Tuning a minibinder against diamine N-acetyltransferase

The target is diamine N-acetyltransferase from Halomonas.

Target sequence: MKISLEPITKHNWDQVARLKVSDEQRQFVADNAYSIAESLFSEHSVARAICVGGEPVGFIMYESLAYAGKPREFNIYRLMVGRDFQHCGIGRKGMRLTLDALLEQEGARRITVCYVPGNDVASDFYKSLGFREVGVSNAEMVAEIVAETTTDASSSDLHC

Starting binder sequence: ETYRLESSRGLLEVVPESDDEYVLKIYRRRDGRPDGPFEPTGMELRLTREQVEDLVAAWRRRQ

In silico complex, binder last:
């Protein structure tokens, strides 16, 4: 199974926007389109389609914290895999590709994620990717990966 | 009718093409400035009337 991250463009975003999140959500097209639009409103936000064999099956969104004076810090704030493709490890592989790109190509020193405190599924998922929980901010658990090139990890406020 | 959902960061424009077909167009402000001119992103998505209503409702809840 070949997983890739691809830009969301005028040619593929229709398919990305129509990915069904769950059977219970009628508004998924509107919600996805709004999410993608918000990522395009900011020069610091990036959205990528998670593709299997070139076909979008999910998307991931992250932002640079350069606007807050932290140009080597990033927050991954949205990860979605279409209902029909869940439980196949696609989300994990998409995250791994994103982490590798941020650490190796974007010069990231700190990458964060946020999730509901007590959500053991999310906690186990992110810990398996190398994230360590660092505390609660704005009612969300914050977990981080810090670049291993030095032992001088950036001292920073929790961000979510 | 045409909807114009404007914020300090961007613009969602929804333009009718037929009875149950609308086109959503996304614009962003140059350099992210709240008073900058809107620039097209080239992103367009065809929506039904129901999906437009859902989009507008979602936008209004976030105001």
């Amino acid at each position: 199974m070949k997983i890739s991250l691809e830009p969301i463009t005028k040619h593929n975003w229709d398919q990305v926007a129509r990915l069904k999140v769950s059977d219970e959500q009628r508004q998924f097209v509107a919600d996805n389109a709004y999410s993608i639009a918000e990522s395009l409103f900011s020069e610091h936000s990036v959205a990528r389609a998670i593709c299997v064999g070139g076909e979008p099956v999910g998307f991931i969104m992250y932002e640079s914290l350069a606007y807050a004076g932290k140009p080597r810090e990033f927050n991954i704030y949205r990860l979605m895999v279409g209902r029909d493709f869940q439980h196949c490890g696609i989300g994990r592989k998409g995250m791994r590709l994103t982490l590798d790109a941020l650490l190796e190509q974007e010069g990231a020193r700190r990458i964060t994620v946020c999730y509901v405190p007590g959500n053991d599924v999310a906690s186990d998922f992110y810990k398996s990717l190398g994230f360590r929980e660092v505390g609660v901010s704005n009612a969300e658990m914050v977990a981080e990966i810090v670049a291993e090139t030095t032992t001088d990890a950036s001292s920073s406020d929790l961000h979510c | 009718e045409t909807y114009r959902l404007e914020s300090s960061r961007g613009l969602l424009e929804v333009v009718p093409e037929s009875d149950d077909e609308y086109v959503l167009k996304i614009y962003r402000r140059r350099d992210g400035r709240p008073d900058g001119p809107f620039e097209p992103t080239g992103m367009e998505l065809r929506l039904t009337r129901e999906q437009v209503e859902d989009l507008v409702a979602a936008w209004r809840r976030r105001q």

All structures and outcomes here are computed, and none has been confirmed by experiment.

The first candidate is M43L+R62K. Binder M43, in a loop, rests on target T9, W13 and L40, while helical R62 lies against target Y34. The pair scores far below the starting design, which remains the parent. L43 touches target K10, W13 and L40, K62 keeps Y34, and binder D54 loses its salt bridge to target R26. Branched leucine may fit less well than flexible methionine, but either swap could be responsible.

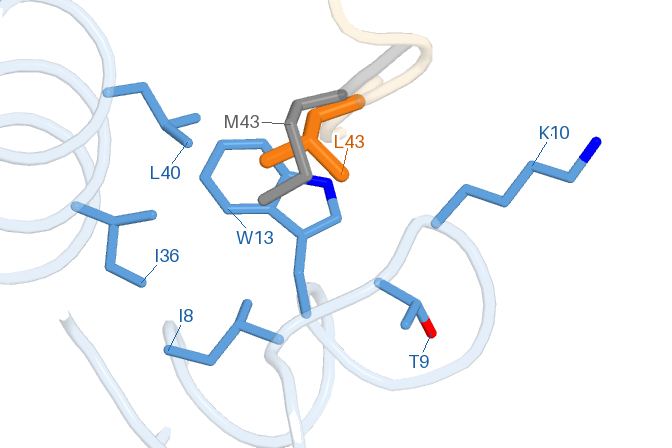
M43L beside target T9, K10, W13 and L40, with the old side chain gray, the new one orange and target residues blue. In every panel, a dashed line is a polar contact in that particular model; the discussion ignores those that don't recur across predictions.

Next comes E44L, at a binder strand position whose backbone hydrogen-bonds to target W13. The predicted effect is neutral, and the parent stays. Leucine makes the same bond, as one might expect of a contact that uses main-chain atoms.

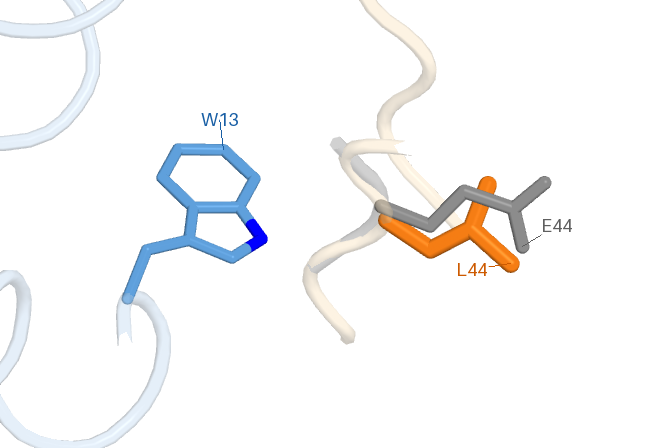
E44L beside target W13.

L12T+L47K changes two strand residues: binder L12 leans on target F41, and L47 only grazes target V29. This candidate underperforms badly in silico and is dropped. The model cannot place it reliably on the target. Both swaps trade leucine for something polar, which may weaken the interface or the binder's own core.

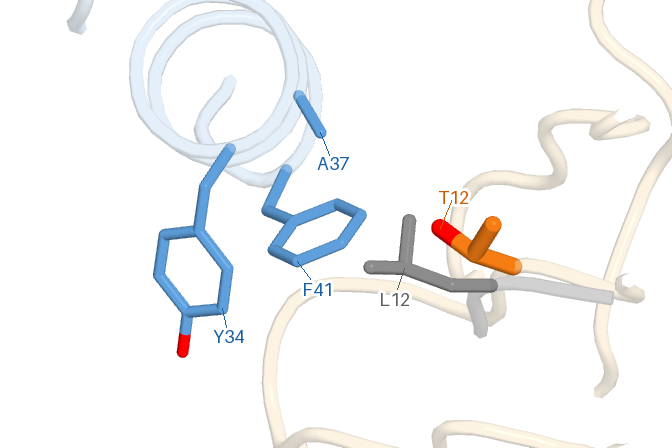
L12T laid onto the parent's pose, near target Y34, A37 and F41.

M43H alters only the binder methionine that covers target T9, W13 and L40. It is predicted to be very harmful, so methionine stays. No trustworthy complex emerges. Histidine's compact, polar ring is probably a poor partner for the greasy surface of tryptophan and leucine.

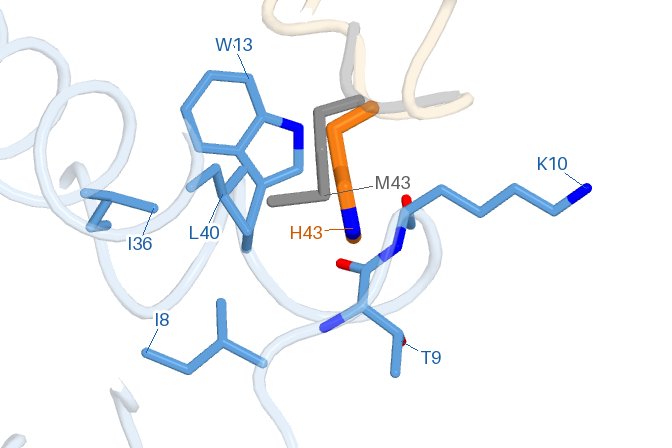
M43H laid onto the parent's pose, near target T9, W13 and L40.

In L45M+Q51E, the binder's strand residue L45 starts out against target W13, D14 and A17, and its helical Q51 against target V29. The candidate scores above the parent and replaces it. M45 keeps the same neighbors, while E51 holds V29 and adds a salt bridge to target R18. Binder E50 loses its bridge to target R26. The new charge pair is a plausible source of the gain, though methionine's flexibility could also contribute.

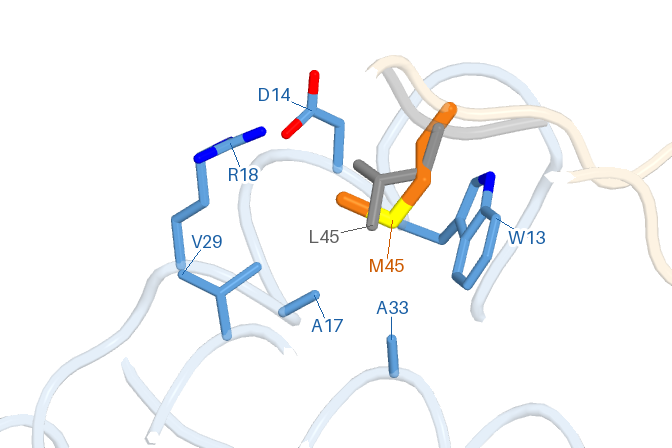
L45M among target W13, D14, A17 and R18.

M43W follows. In the current parent, binder M43 spans target I8, T9, K10, W13 and L40. The predicted effect is positive, and W43 is carried forward. Tryptophan meets the same residues, so its broad ring system probably covers them more fully. Elsewhere, binder R9 now touches and hydrogen-bonds to target S42, and binder L12 reaches target Y34.

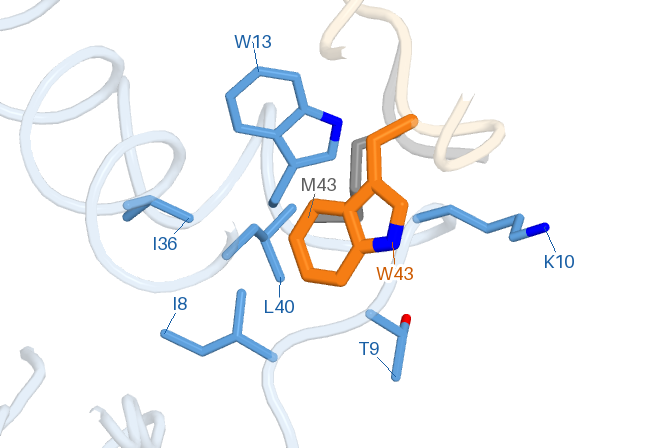
M43W against target I8, T9, K10, W13 and L40.

E17Q removes a charge from a binder strand residue with no lasting target contact. The candidate scores level with the parent and is not kept. Glutamine also stays clear of the target, which likely explains the indifference.

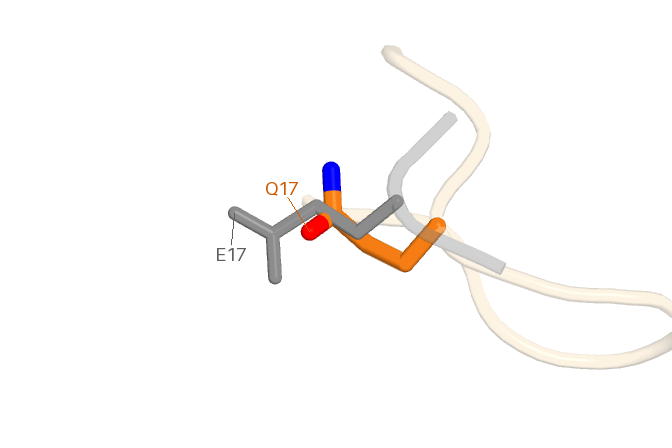
E17Q, with no target residue near enough to be drawn.

With E44Y, the swap falls again on the binder residue whose backbone bonds to target W13. It underperforms in silico, and E44 stays. The backbone bond survives, but binder R9 lets go of target S42. Since leucine is tolerated here, the bulkier ring may shift the fit indirectly, although the contacts give no clear explanation.

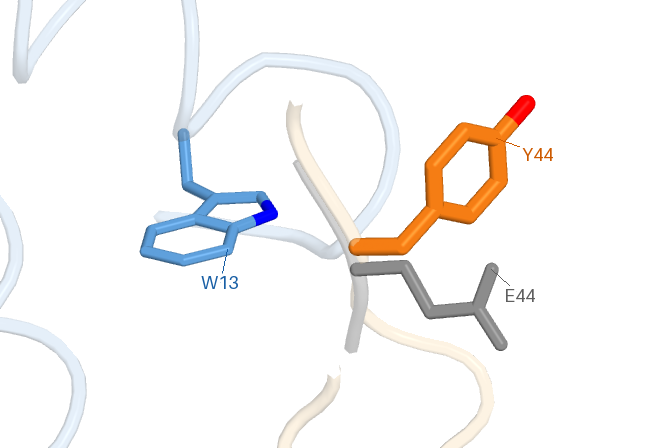
E44Y next to target W13.

S7A+R9K+R28E+R61K acts on several parts of the binder. S7 brushes target F41, R9 touches F41 and hydrogen-bonds to target S42, R28 touches F41 and bonds to the backbone of target L40, and R61 pairs with target D31. Together the swaps are predicted to be harmful, and none is kept. A7 and E28 lie on F41, K9 forms a salt bridge with target E43, and K61 drifts off the target. Binder L12 and I26 pick up target A37 and F41, respectively. The arginines' lost polar bonds may outweigh these gains, but no single swap can be blamed.

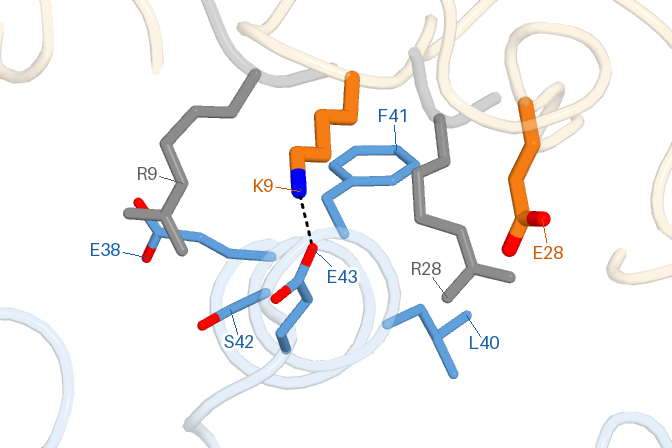
R9K and R28E near target E38, L40, F41, S42 and E43.

Now consider V14L+I26V+W43F+M45L. Binder V14 has no stable target contact, I26 sits on target W13, A37 and L40, W43 covers the patch from target I8 to K10 along with W13 and L40, and M45 meets target W13, D14 and A17. The predicted effect is strongly negative, so the parent stands. The complex is too uncertain to read. Shrinking both I26 and W43 may leave gaps around target W13, though the other swaps could matter too.

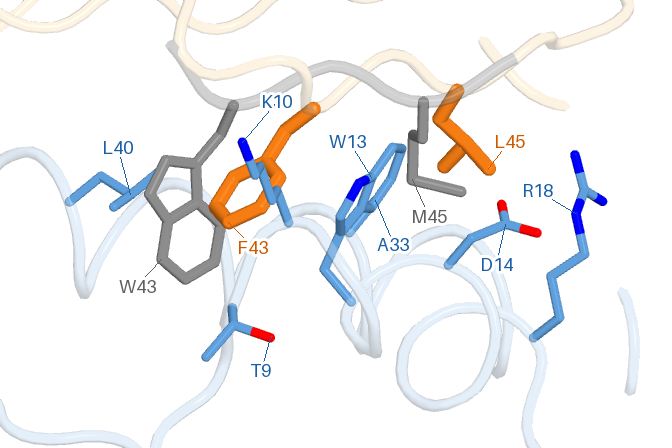
W43F and M45L near target T9, K10, W13, D14 and L40.

W43E+R61N replaces the binder tryptophan on the target's W13 and L40 patch, along with the binder arginine paired with target D31. It scores far below the parent and is discarded. No dependable binding arrangement is predicted. Burying a carboxylate on a largely nonpolar patch should be costly, in line with the histidine result, and the removed salt bridge may add to the loss.

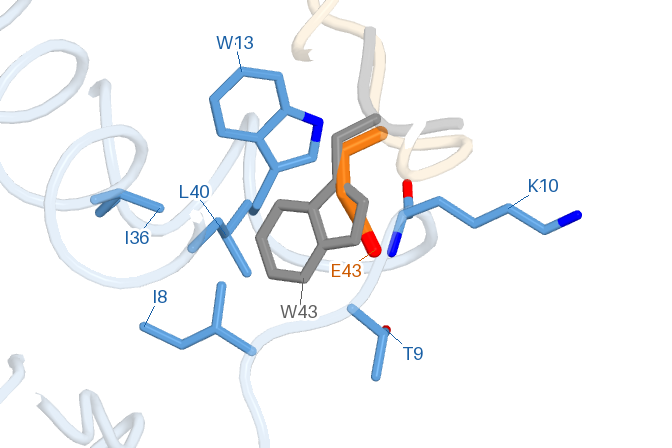
W43E near target I8, T9, K10, W13 and L40.

R62H concerns the end of the binder's helix, where R62 lies on target Y34 and, in this parent, forms a salt bridge with target E38. The swap is predicted to be harmless but no improvement, so it is set aside. Histidine keeps Y34. Binder R9 leaves target S42 and takes over the bridge to E38, and binder I26 gains target F41. This exchange of partners may explain the even result.

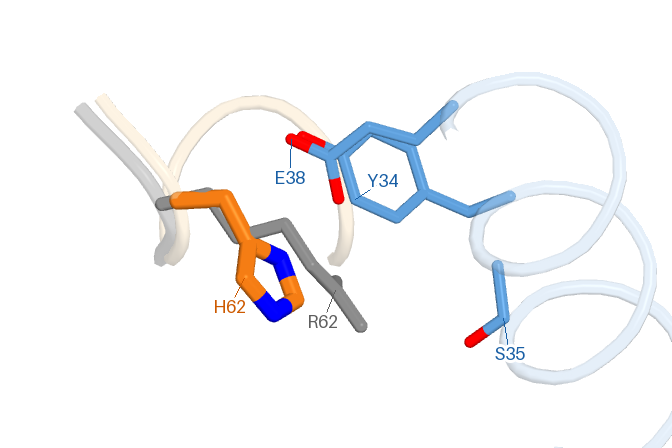
R62H beside target Y34, S35 and E38.

R28K+R62H combines that swap, at the binder arginine on target Y34 and E38, with one at binder R28, which touches target F41 and bonds to the backbone of target L40. In silico it ties with the parent, which is retained. K28 keeps F41 without the hydrogen bond, and H62 keeps Y34. Binder I26 gains F41, while binder R9 loses target S42 and binder L12 loses Y34. Neither replaced arginine seems essential.

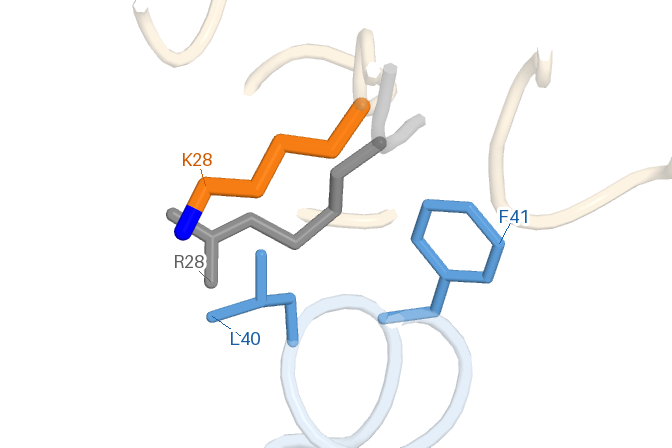
R28K beside target L40 and F41.

The next candidate, M45Y, changes the binder methionine nestled against target W13, D14 and A17. It underperforms by a wide margin in silico, and M45 stays. The model finds no convincing way to seat the binder. Leucine and methionine both fit here, so a rigid aromatic ring is probably too bulky for the space.

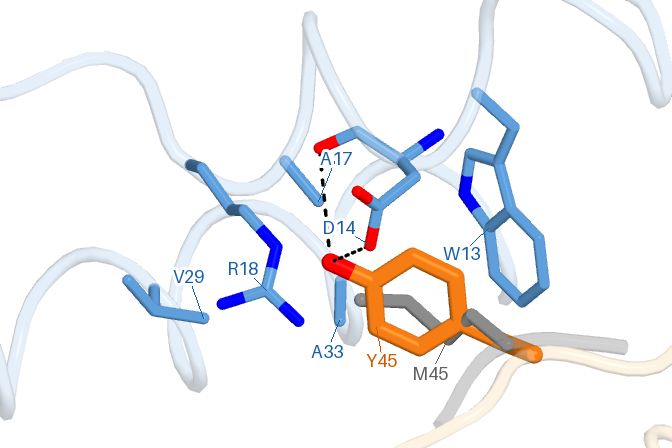
M45Y among target W13, D14, A17 and R18.

E51Y exchanges the binder glutamate that pairs with target R18 and touches target V29. The predicted effect is large and negative, leaving the parent in place. Tyrosine lies against target A30 and A33 instead, with no salt bridge. Binder M45 gains R18, but binder R9 loses its hydrogen bond to target S42 and binder L12 loses target Y34. The result supports a role for the charge pair. Because neutral glutamine also allows a complex here, the ring's bulk may be part of the cost.

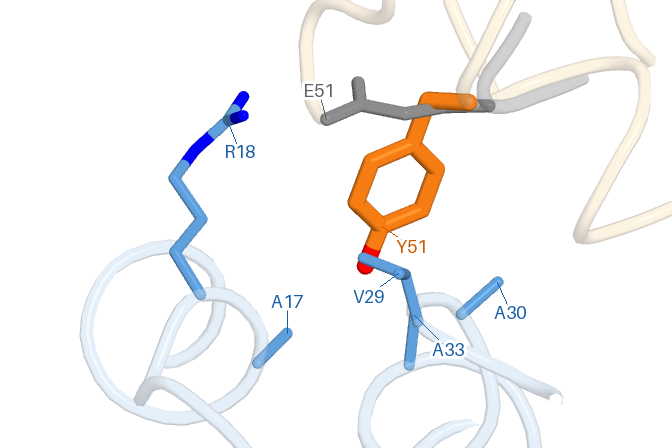
E51Y near target R18, V29, A30 and A33.

In S7D+R28K+R33E+R62H, binder S7 starts at the edge of target F41, and binder R33 has no persistent target contact. Binder R28 engages target L40 and F41, and R62 target Y34 and E38. This candidate outperforms the parent in silico, and all its swaps are carried forward. K28 rests on L40 and H62 on Y34, while D7 and E33 make no lasting contact. Binder R9 moves from target S42 to a salt bridge with E38, binder L12 loses Y34, and binder D31 comes near the like-charged target E43. Since R28K+R62H alone is neutral, the gain presumably needs one or both new acids, but the contacts do not show why.

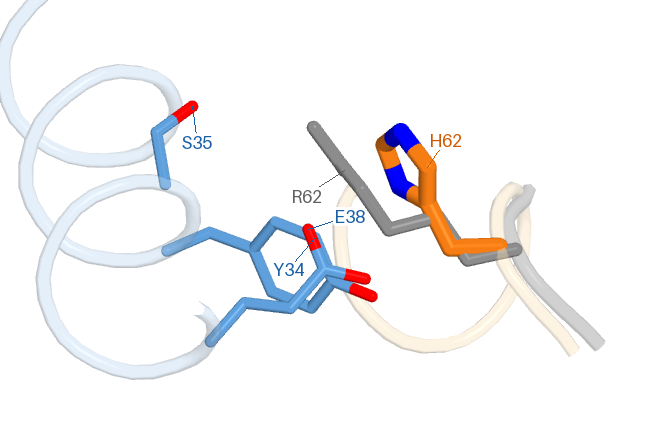
R62H near target Y34, S35 and E38.

G10D+E51R changes a binder strand glycine that skims target F41 and the binder glutamate on target R18 and V29. It is predicted to be severely harmful and is not adopted. Its position on the target is unresolved. Arginine would face R18 with a like charge, and aspartate may strain or crowd a site suited to glycine. Either could account for the loss.

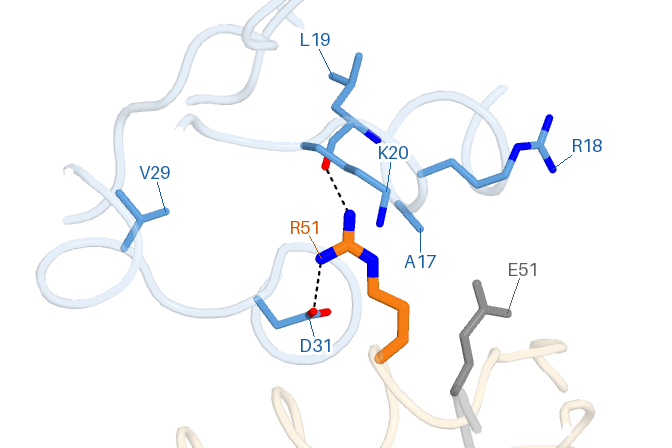
E51R near target A17, R18, K20 and V29.

The best design overall carries S7D+R28K+R33E+M43W+L45M+Q51E+R62H. It scores far above the start, and its interface is modelled with confidence.

Final binder sequence: ETYRLEDSRGLLEVVPESDDEYVLKIYKRRDGEPDGPFEPTGWEMRLTREEVEDLVAAWRRHQ

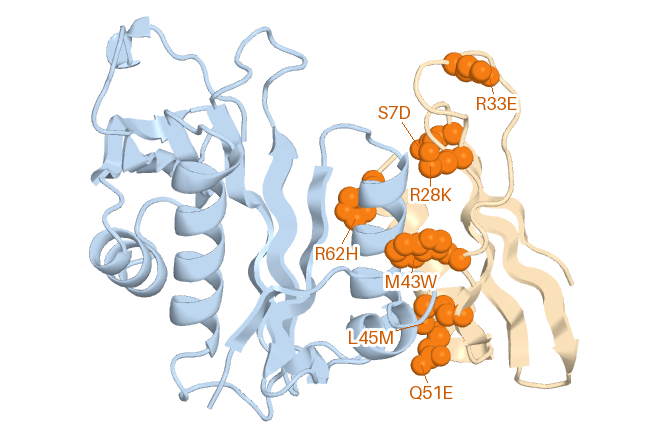
The final complex, with the target pale blue, the binder pale orange and side chains that differ from the start as orange spheres.

The predictions favor, above all, generous nonpolar cover for target W13 and L40. Tryptophan does best among the residues tried at binder position 43, supported by binder L24 and I26. Position 45 suits a medium-sized aliphatic chain such as methionine, and position 51 suits a glutamate facing target R18. The backbones of binder E44 and R46 hydrogen-bond to target W13 and R18.

Around this center, the modelled interface uses binder L12 and W59 on target F41, and W59 and H62 on target Y34. Salt bridges join binder R9, E50 and R61 to target E38, R26 and D31, respectively, though none of these binder residues is tested alone. Positions 17, 28 and 62 accept the mild changes tried.

The predictions argue against small polar or charged residues at binder position 43 and against tyrosine at 44, 45 or 51. On the weaker evidence of combined swaps, they also discourage a positive charge facing target R18, polar replacements for binder L12 and L47, and smaller side chains around target W13.